Substitutions in a minibinder against a DJ-1/PfpI domain protein

The binder covered a largely helical face of a DJ-1/PfpI domain-containing protein from Candidatus Micrarchaeota. One helix ran through the middle of this surface, mixing charged and hydrophobic side chains, with a loop and short strand on one side and the C-terminal helix on the other. All structures and outcomes here came from model predictions, and none from experiment.

The target sequence, possibly one domain of the full protein: MRFLIFIPPKDFRDESLSMVKLFFDKWGIRYMVTSYTSSDCMGLHGAVVRPDINTSKVNYEEYDGIVLVDGSGSDEYKLQDYRPLLDLMLLFDQKKRYIISINNTAKIPARANIVNNAKIATDDEESIRLVRLFHGVPSEKPFEMNGNLITIRNSKDVEEAMQVILERIGK

The starting minibinder, 65 residues long: MSRFKLSKEQAKKRLNEGYPPAFLRLYEYALKDGDKKKARIYYRLYRASKEKNLDKFIKAVEELA

Each step made one or more substitutions in the running best, initially the starting design, and was compared with it.

The first step, K38I, was predicted to weaken binding. The binder's K38, in its third helix, had formed a salt bridge with target E160. Isoleucine cannot pair with a carboxylate, which may explain why the variant could not be placed reliably on the target. The starting design stayed.

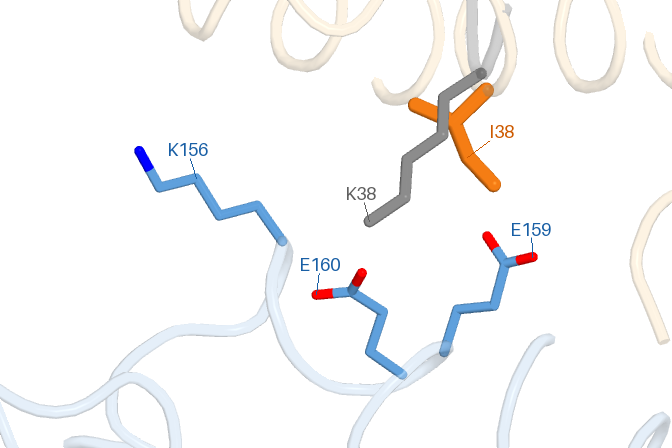
K38I laid onto the earlier pose near target K156, E159 and E160, with the old side chain gray, the new one orange and target residues blue. Each close-up shows one of several predicted models, with close polar atoms joined by dashes; some don't hold up in repeat predictions, and the text doesn't count them.

R3V+A65R ranked lower and was dropped. Near the binder's N-terminus, R3 had rested against target W27, close to the like charge of target K26. At the other end, A65 had touched target E159 and Q163, with a backbone hydrogen bond to E159. The variant's pose was uncertain, and neither substitution could be singled out.

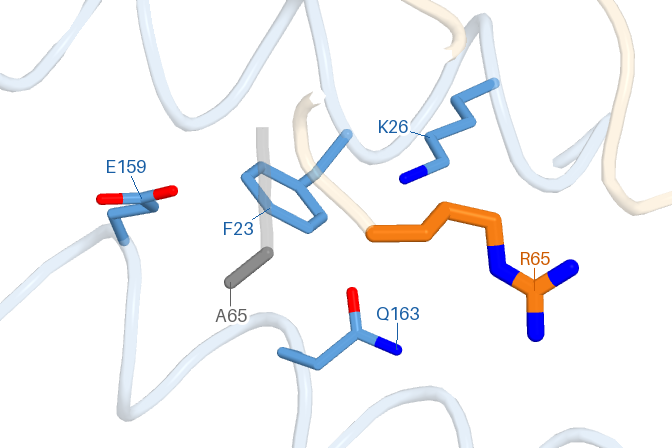
A65R with target F23, K26, E159 and Q163.

The calculation strongly disfavored A22K+Y42H. The small A22 of the binder's second helix had sat against target D14 and E15, while Y42 in the third helix hydrogen-bonded to target E159. Lysine might have been too long for that spot despite the nearby acids, or histidine too short to replace tyrosine. No dependable pose emerged, and the pair was discarded.

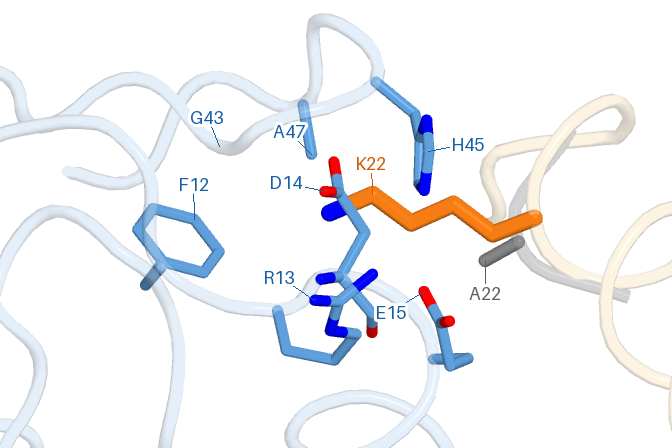
A22K laid onto the earlier pose, among target residues including D14, E15 and H45.

S2T+D33E left the ranking about the same. The binder's S2 had no steady contact, and threonine only brushed target W27 and G170. In the second helix, glutamate kept the salt bridge that D33 had made with target K156, so either acid seemed to serve. The starting design remained the running best.

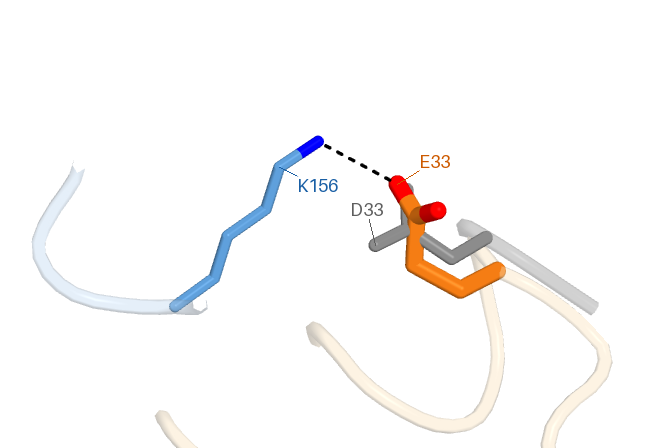
D33E beside target K156.

With Y19K+R25N, the modelled interface deteriorated. Both positions lie in the binder's second helix: Y19 had covered target H45, G46 and A47 and hydrogen-bonded to the H45 backbone, and R25 had touched target E15 and hydrogen-bonded to H45. Losing the ring or the long arginine could have mattered, but the variant had no reliable pose to inspect and was set aside.

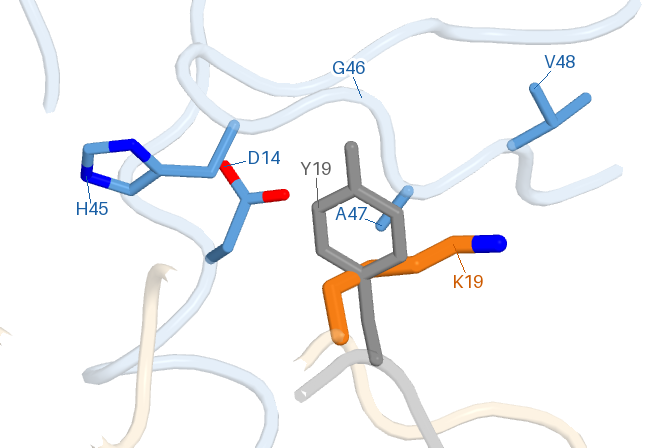
Y19K with target D14, H45, G46, A47 and V48.

Y19F was predicted to strengthen binding greatly and became the running best. Removing the hydroxyl cost the hydrogen bond to the backbone of target H45, yet the ring still lay against H45, G46 and A47 and now reached target D14. This site apparently suited a plain hydrophobic ring, perhaps because the hydroxyl's bond did not repay the cost of taking it out of water.

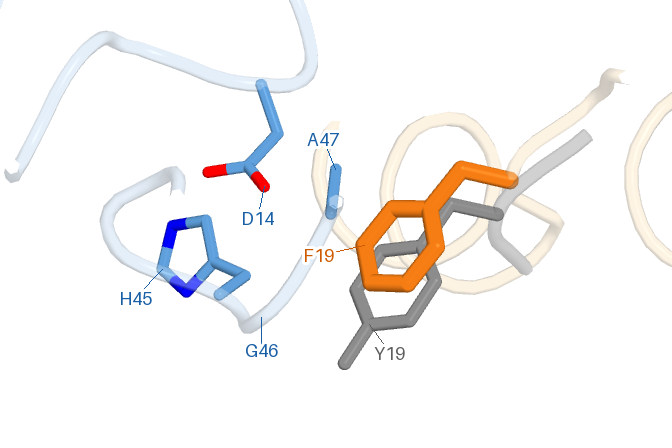
Y19F against target D14, H45, G46 and A47.

V61A ranked far lower and was not kept. The binder's V61, in the fourth helix, had made hydrophobic contact with target L22. Alanine lost this, showing only a backbone hydrogen bond to target K26, and new contacts from binder Y42 and L64 to target M19 did not compensate. The smaller side chain probably left a gap at the interface or within the binder.

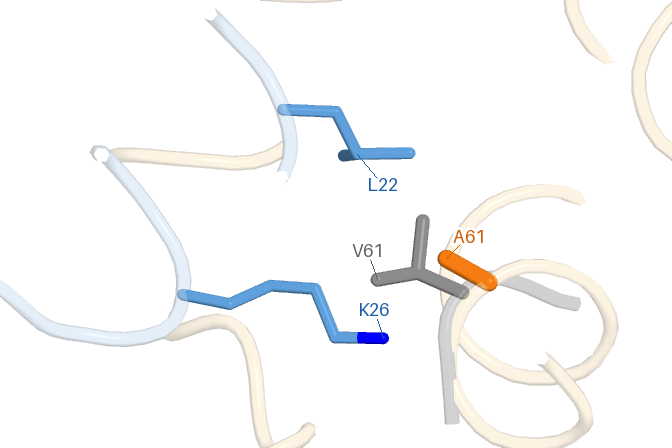
V61A near target L22 and K26.

The calculation favored R25I+Y29D, and both were carried forward. In the binder's second helix, isoleucine exchanged the arginine's hydrogen bond to target H45 for nonpolar contact with H45 and E15. Aspartate gave up the tyrosine's hydrogen bond to target E15 and put a negative charge near that acid. The isoleucine's fit may have outweighed the repulsion, but the contacts did not clearly explain the gain.

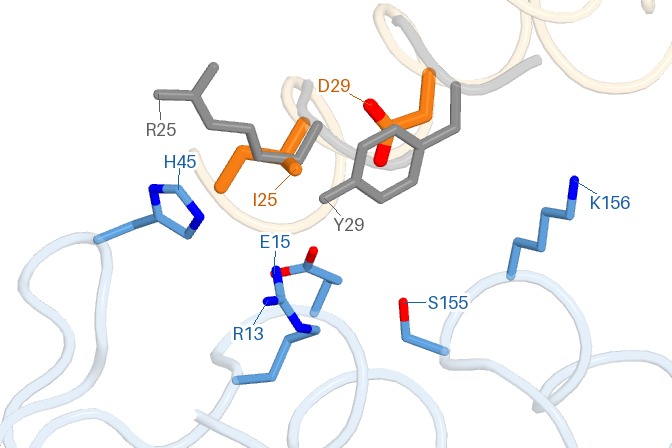
R25I and Y29D with target R13, E15, H45, S155 and K156.

R3D+F19Y+I25N was predicted to weaken binding sharply, so the running best held. Aspartate lost the faint contacts of binder R3 with target K26 and W27. The restored tyrosine touched target G46 and A47 but not D14 or H45, and asparagine hydrogen-bonded to target E15 while also leaving H45. The result agreed with the earlier preference for phenylalanine, though all three substitutions may have contributed.

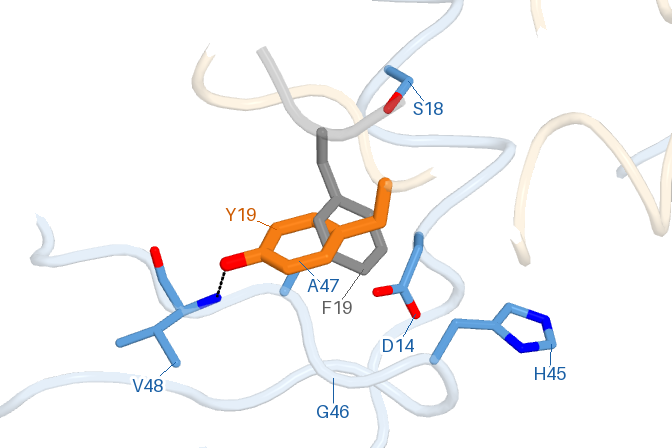
F19Y with target D14, S18, H45, G46, A47 and V48.

The modelled interface improved with R14Y+L26I, the next running best. In the binder's first helix, R14 had formed a salt bridge with target D25 but sat near the positive target K21. Tyrosine removed that repulsion, lay along target K21 and L22, and hydrogen-bonded to their backbone and to D25. In the second helix, I26 kept the leucine's contact with target E15 and added M19. Binder E17 also gained a salt bridge to target K21 and a backbone hydrogen bond with V48, while binder F19 moved off target D14 and H45. The credit could not be divided between the two substitutions.

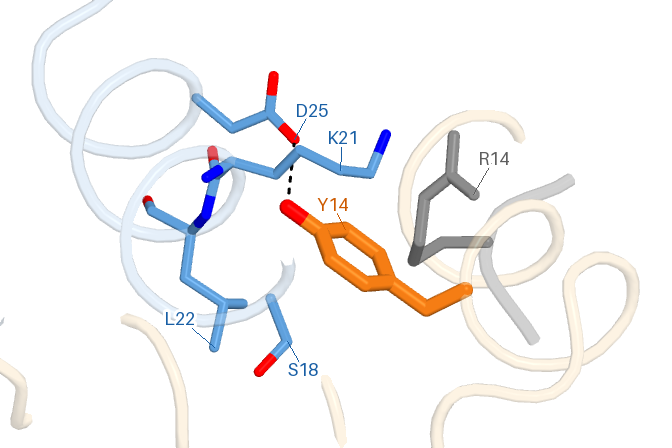
R14Y with target S18, K21, L22 and D25, the old binder laid onto the new pose.

P21M+A65I ranked much lower and was rejected. Methionine, in the binder's second helix, made fuller contact with target H45 than proline had. The terminal isoleucine touched target K26 but lost alanine's backbone hydrogen bond to it and the contact with target Q163. Binder F4, L6 and F19 lost contacts too, suggesting that the changes disturbed the fit more widely.

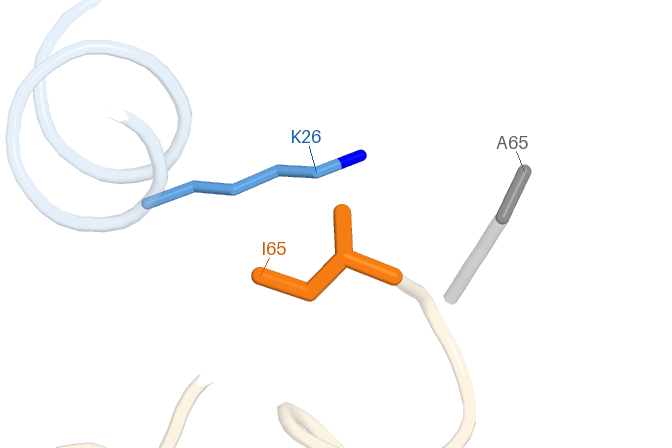
A65I beside target K26, the old binder laid onto the new pose.

M1F+Y42W was disfavored by the calculation and left behind. Phenylalanine touched target W27, as the binder's first methionine had. Tryptophan kept the contacts of binder Y42 with target M19 and L22 and a hydrogen bond to E159, though it no longer lay against that glutamate. Such small differences offered little explanation for the decline.

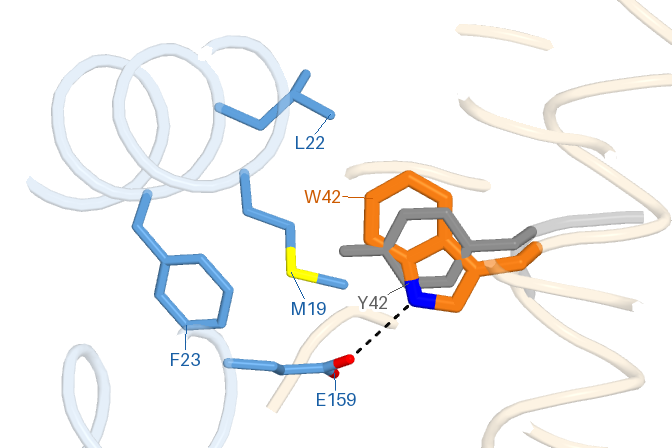
Y42W with target M19, L22, F23 and E159.

For M1F+G18Y, the modelled interface deteriorated badly. The binder's G18, in the loop before its second helix, had only grazed target G46 and A47. In a shifted pose, the new tyrosine made the contacts with target K21, L22 and D25 that binder Y14 had been making, and F1 touched target K26 instead of W27. The two tyrosines may have competed for one site. Neither substitution was kept.

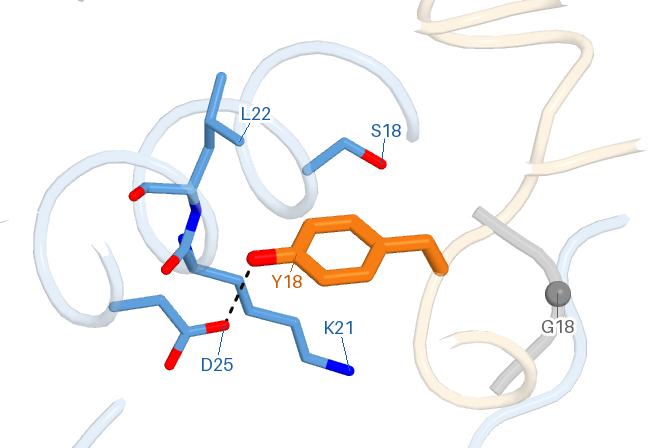
G18Y with target S18, K21, L22 and D25, the old binder laid onto the new pose.

A large loss of binding was predicted for F4N+A22Y+L45W. The binder's F4 had rested on target G28, A22 against target D14 and E15, and L45, in the third helix, at the fringe of target L22. Crowding from the two large rings was plausible, but the variant's placement was too uncertain to show it. The running best was unchanged.

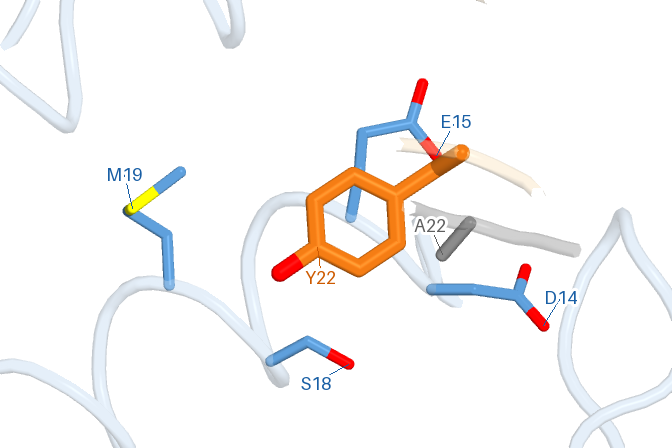
A22Y with target D14, E15, S18 and M19.

F4W+E17L+L45M ranked far lower, with no trustworthy pose, and was dropped. Tryptophan enlarged the binder's ring beside target G28, and methionine replaced a leucine of little contact. E17, in the binder's first helix, had paired with target K21, touched V49 and made a backbone hydrogen bond with V48. Leucine could not keep the salt bridge, one possible cause.

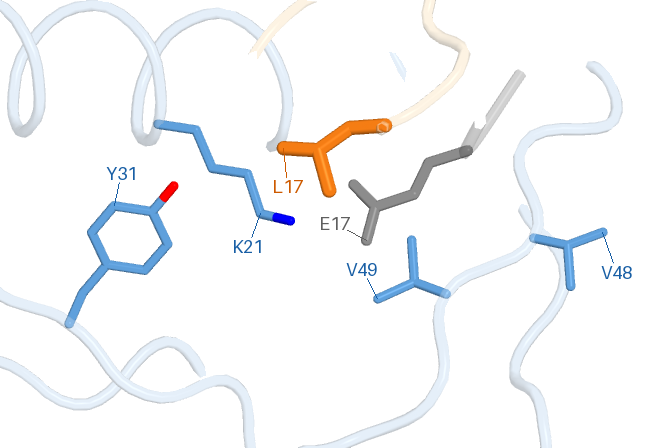
E17L with target K21, Y31, V48 and V49.

E17W+F19T was heavily disfavored and also discarded. Tryptophan removed the binder's charge opposite target K21, while threonine removed the ring that by then lay against target L17, S18, K21, A47 and V49. Either loss could have unseated this side of the binder, for which no convincing pose was found.

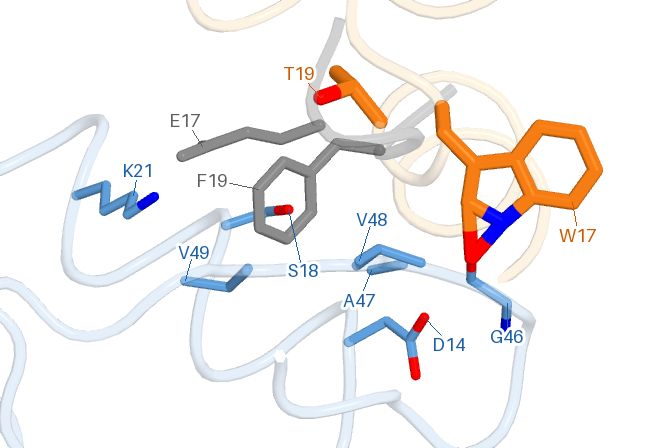
F19T and E17W among target residues including S18, K21, A47 and V49.

Y14L+I25R+A65P made essentially no difference to predicted binding, and the running best stayed. Leucine kept the contacts of binder Y14 with target K21 and L22 but none of its hydrogen bonds. Arginine added a salt bridge to target E15 and a hydrogen bond to H45. The terminal proline touched target F23, E159 and Q163, and its backbone bonded to target W27 instead of K26. Gains and losses may have cancelled.

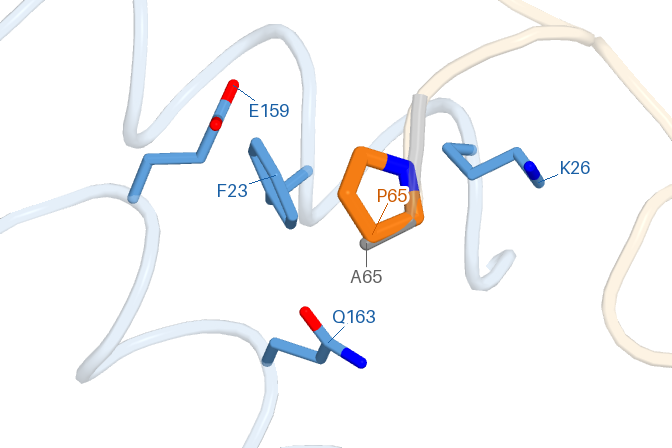
A65P with target F23, K26, E159 and Q163.

R3P+F4Q+A65P ranked higher and was adopted. Binder R3 no longer had a steady contact, whereas proline settled against target K26 and W27. Q4 stayed beside target G28 and added a backbone-to-backbone hydrogen bond with K26, and binder M1 reached target I29. P65 again met target F23, E159 and Q163 and bonded to W27 through its backbone. Prolines restrict the chain and may have steadied both ends, although no substitution was tested alone.

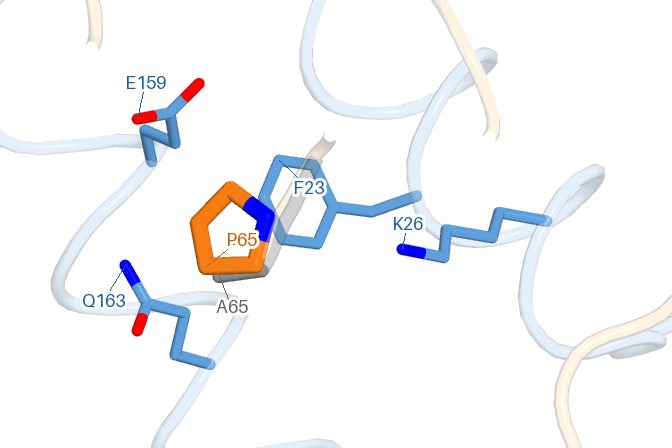
A65P beside target F23, K26, E159 and Q163.

That design was the best overall, ranking far above the start with a confidently predicted interface. It carried R3P+F4Q+R14Y+Y19F+R25I+L26I+Y29D+A65P.

The final sequence: MSPQKLSKEQAKKYLNEGFPPAFLIIYEDALKDGDKKKARIYYRLYRASKEKNLDKFIKAVEELP

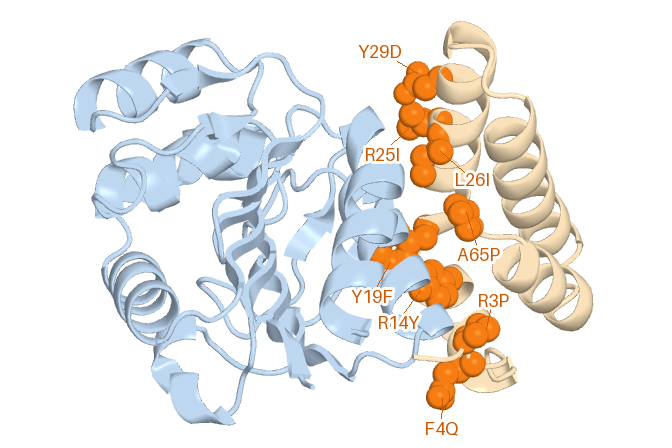
The final complex, with the target pale blue, the binder pale orange and side chains that differ from the start as orange spheres.

Against this target, the predictions most clearly favored phenylalanine at binder position 19, lying between the target's central helix and the strand bearing A47 and V49. They also preferred valine to alanine at binder position 61, even though its direct contact with target L22 did not persist in the final model.

The other preferences rested on combined substitutions. The favored binder had a tyrosine at 14 along target K21, L22 and D25, an acid at 17 facing K21, and isoleucines at 25 and 26 covering target E15, H45 and M19. It kept a small residue at 22 and a tyrosine at 42 bridging target M19, L22 and E159. Its ends, with prolines at 3 and 65 and glutamine at 4, gathered around target K26 and W27 through backbone hydrogen bonds and nonpolar contact.

The calculations argued against a hydroxyl on the ring at binder position 19 and against isoleucine in place of K38, which faced the target's acidic C-terminal helix. Less directly, they disfavored bulk at binder positions 18 and 22 and the loss of the acid at 17. A hydrogen bond or salt bridge was no guarantee of a higher rank, as each adopted step but the last gave one up.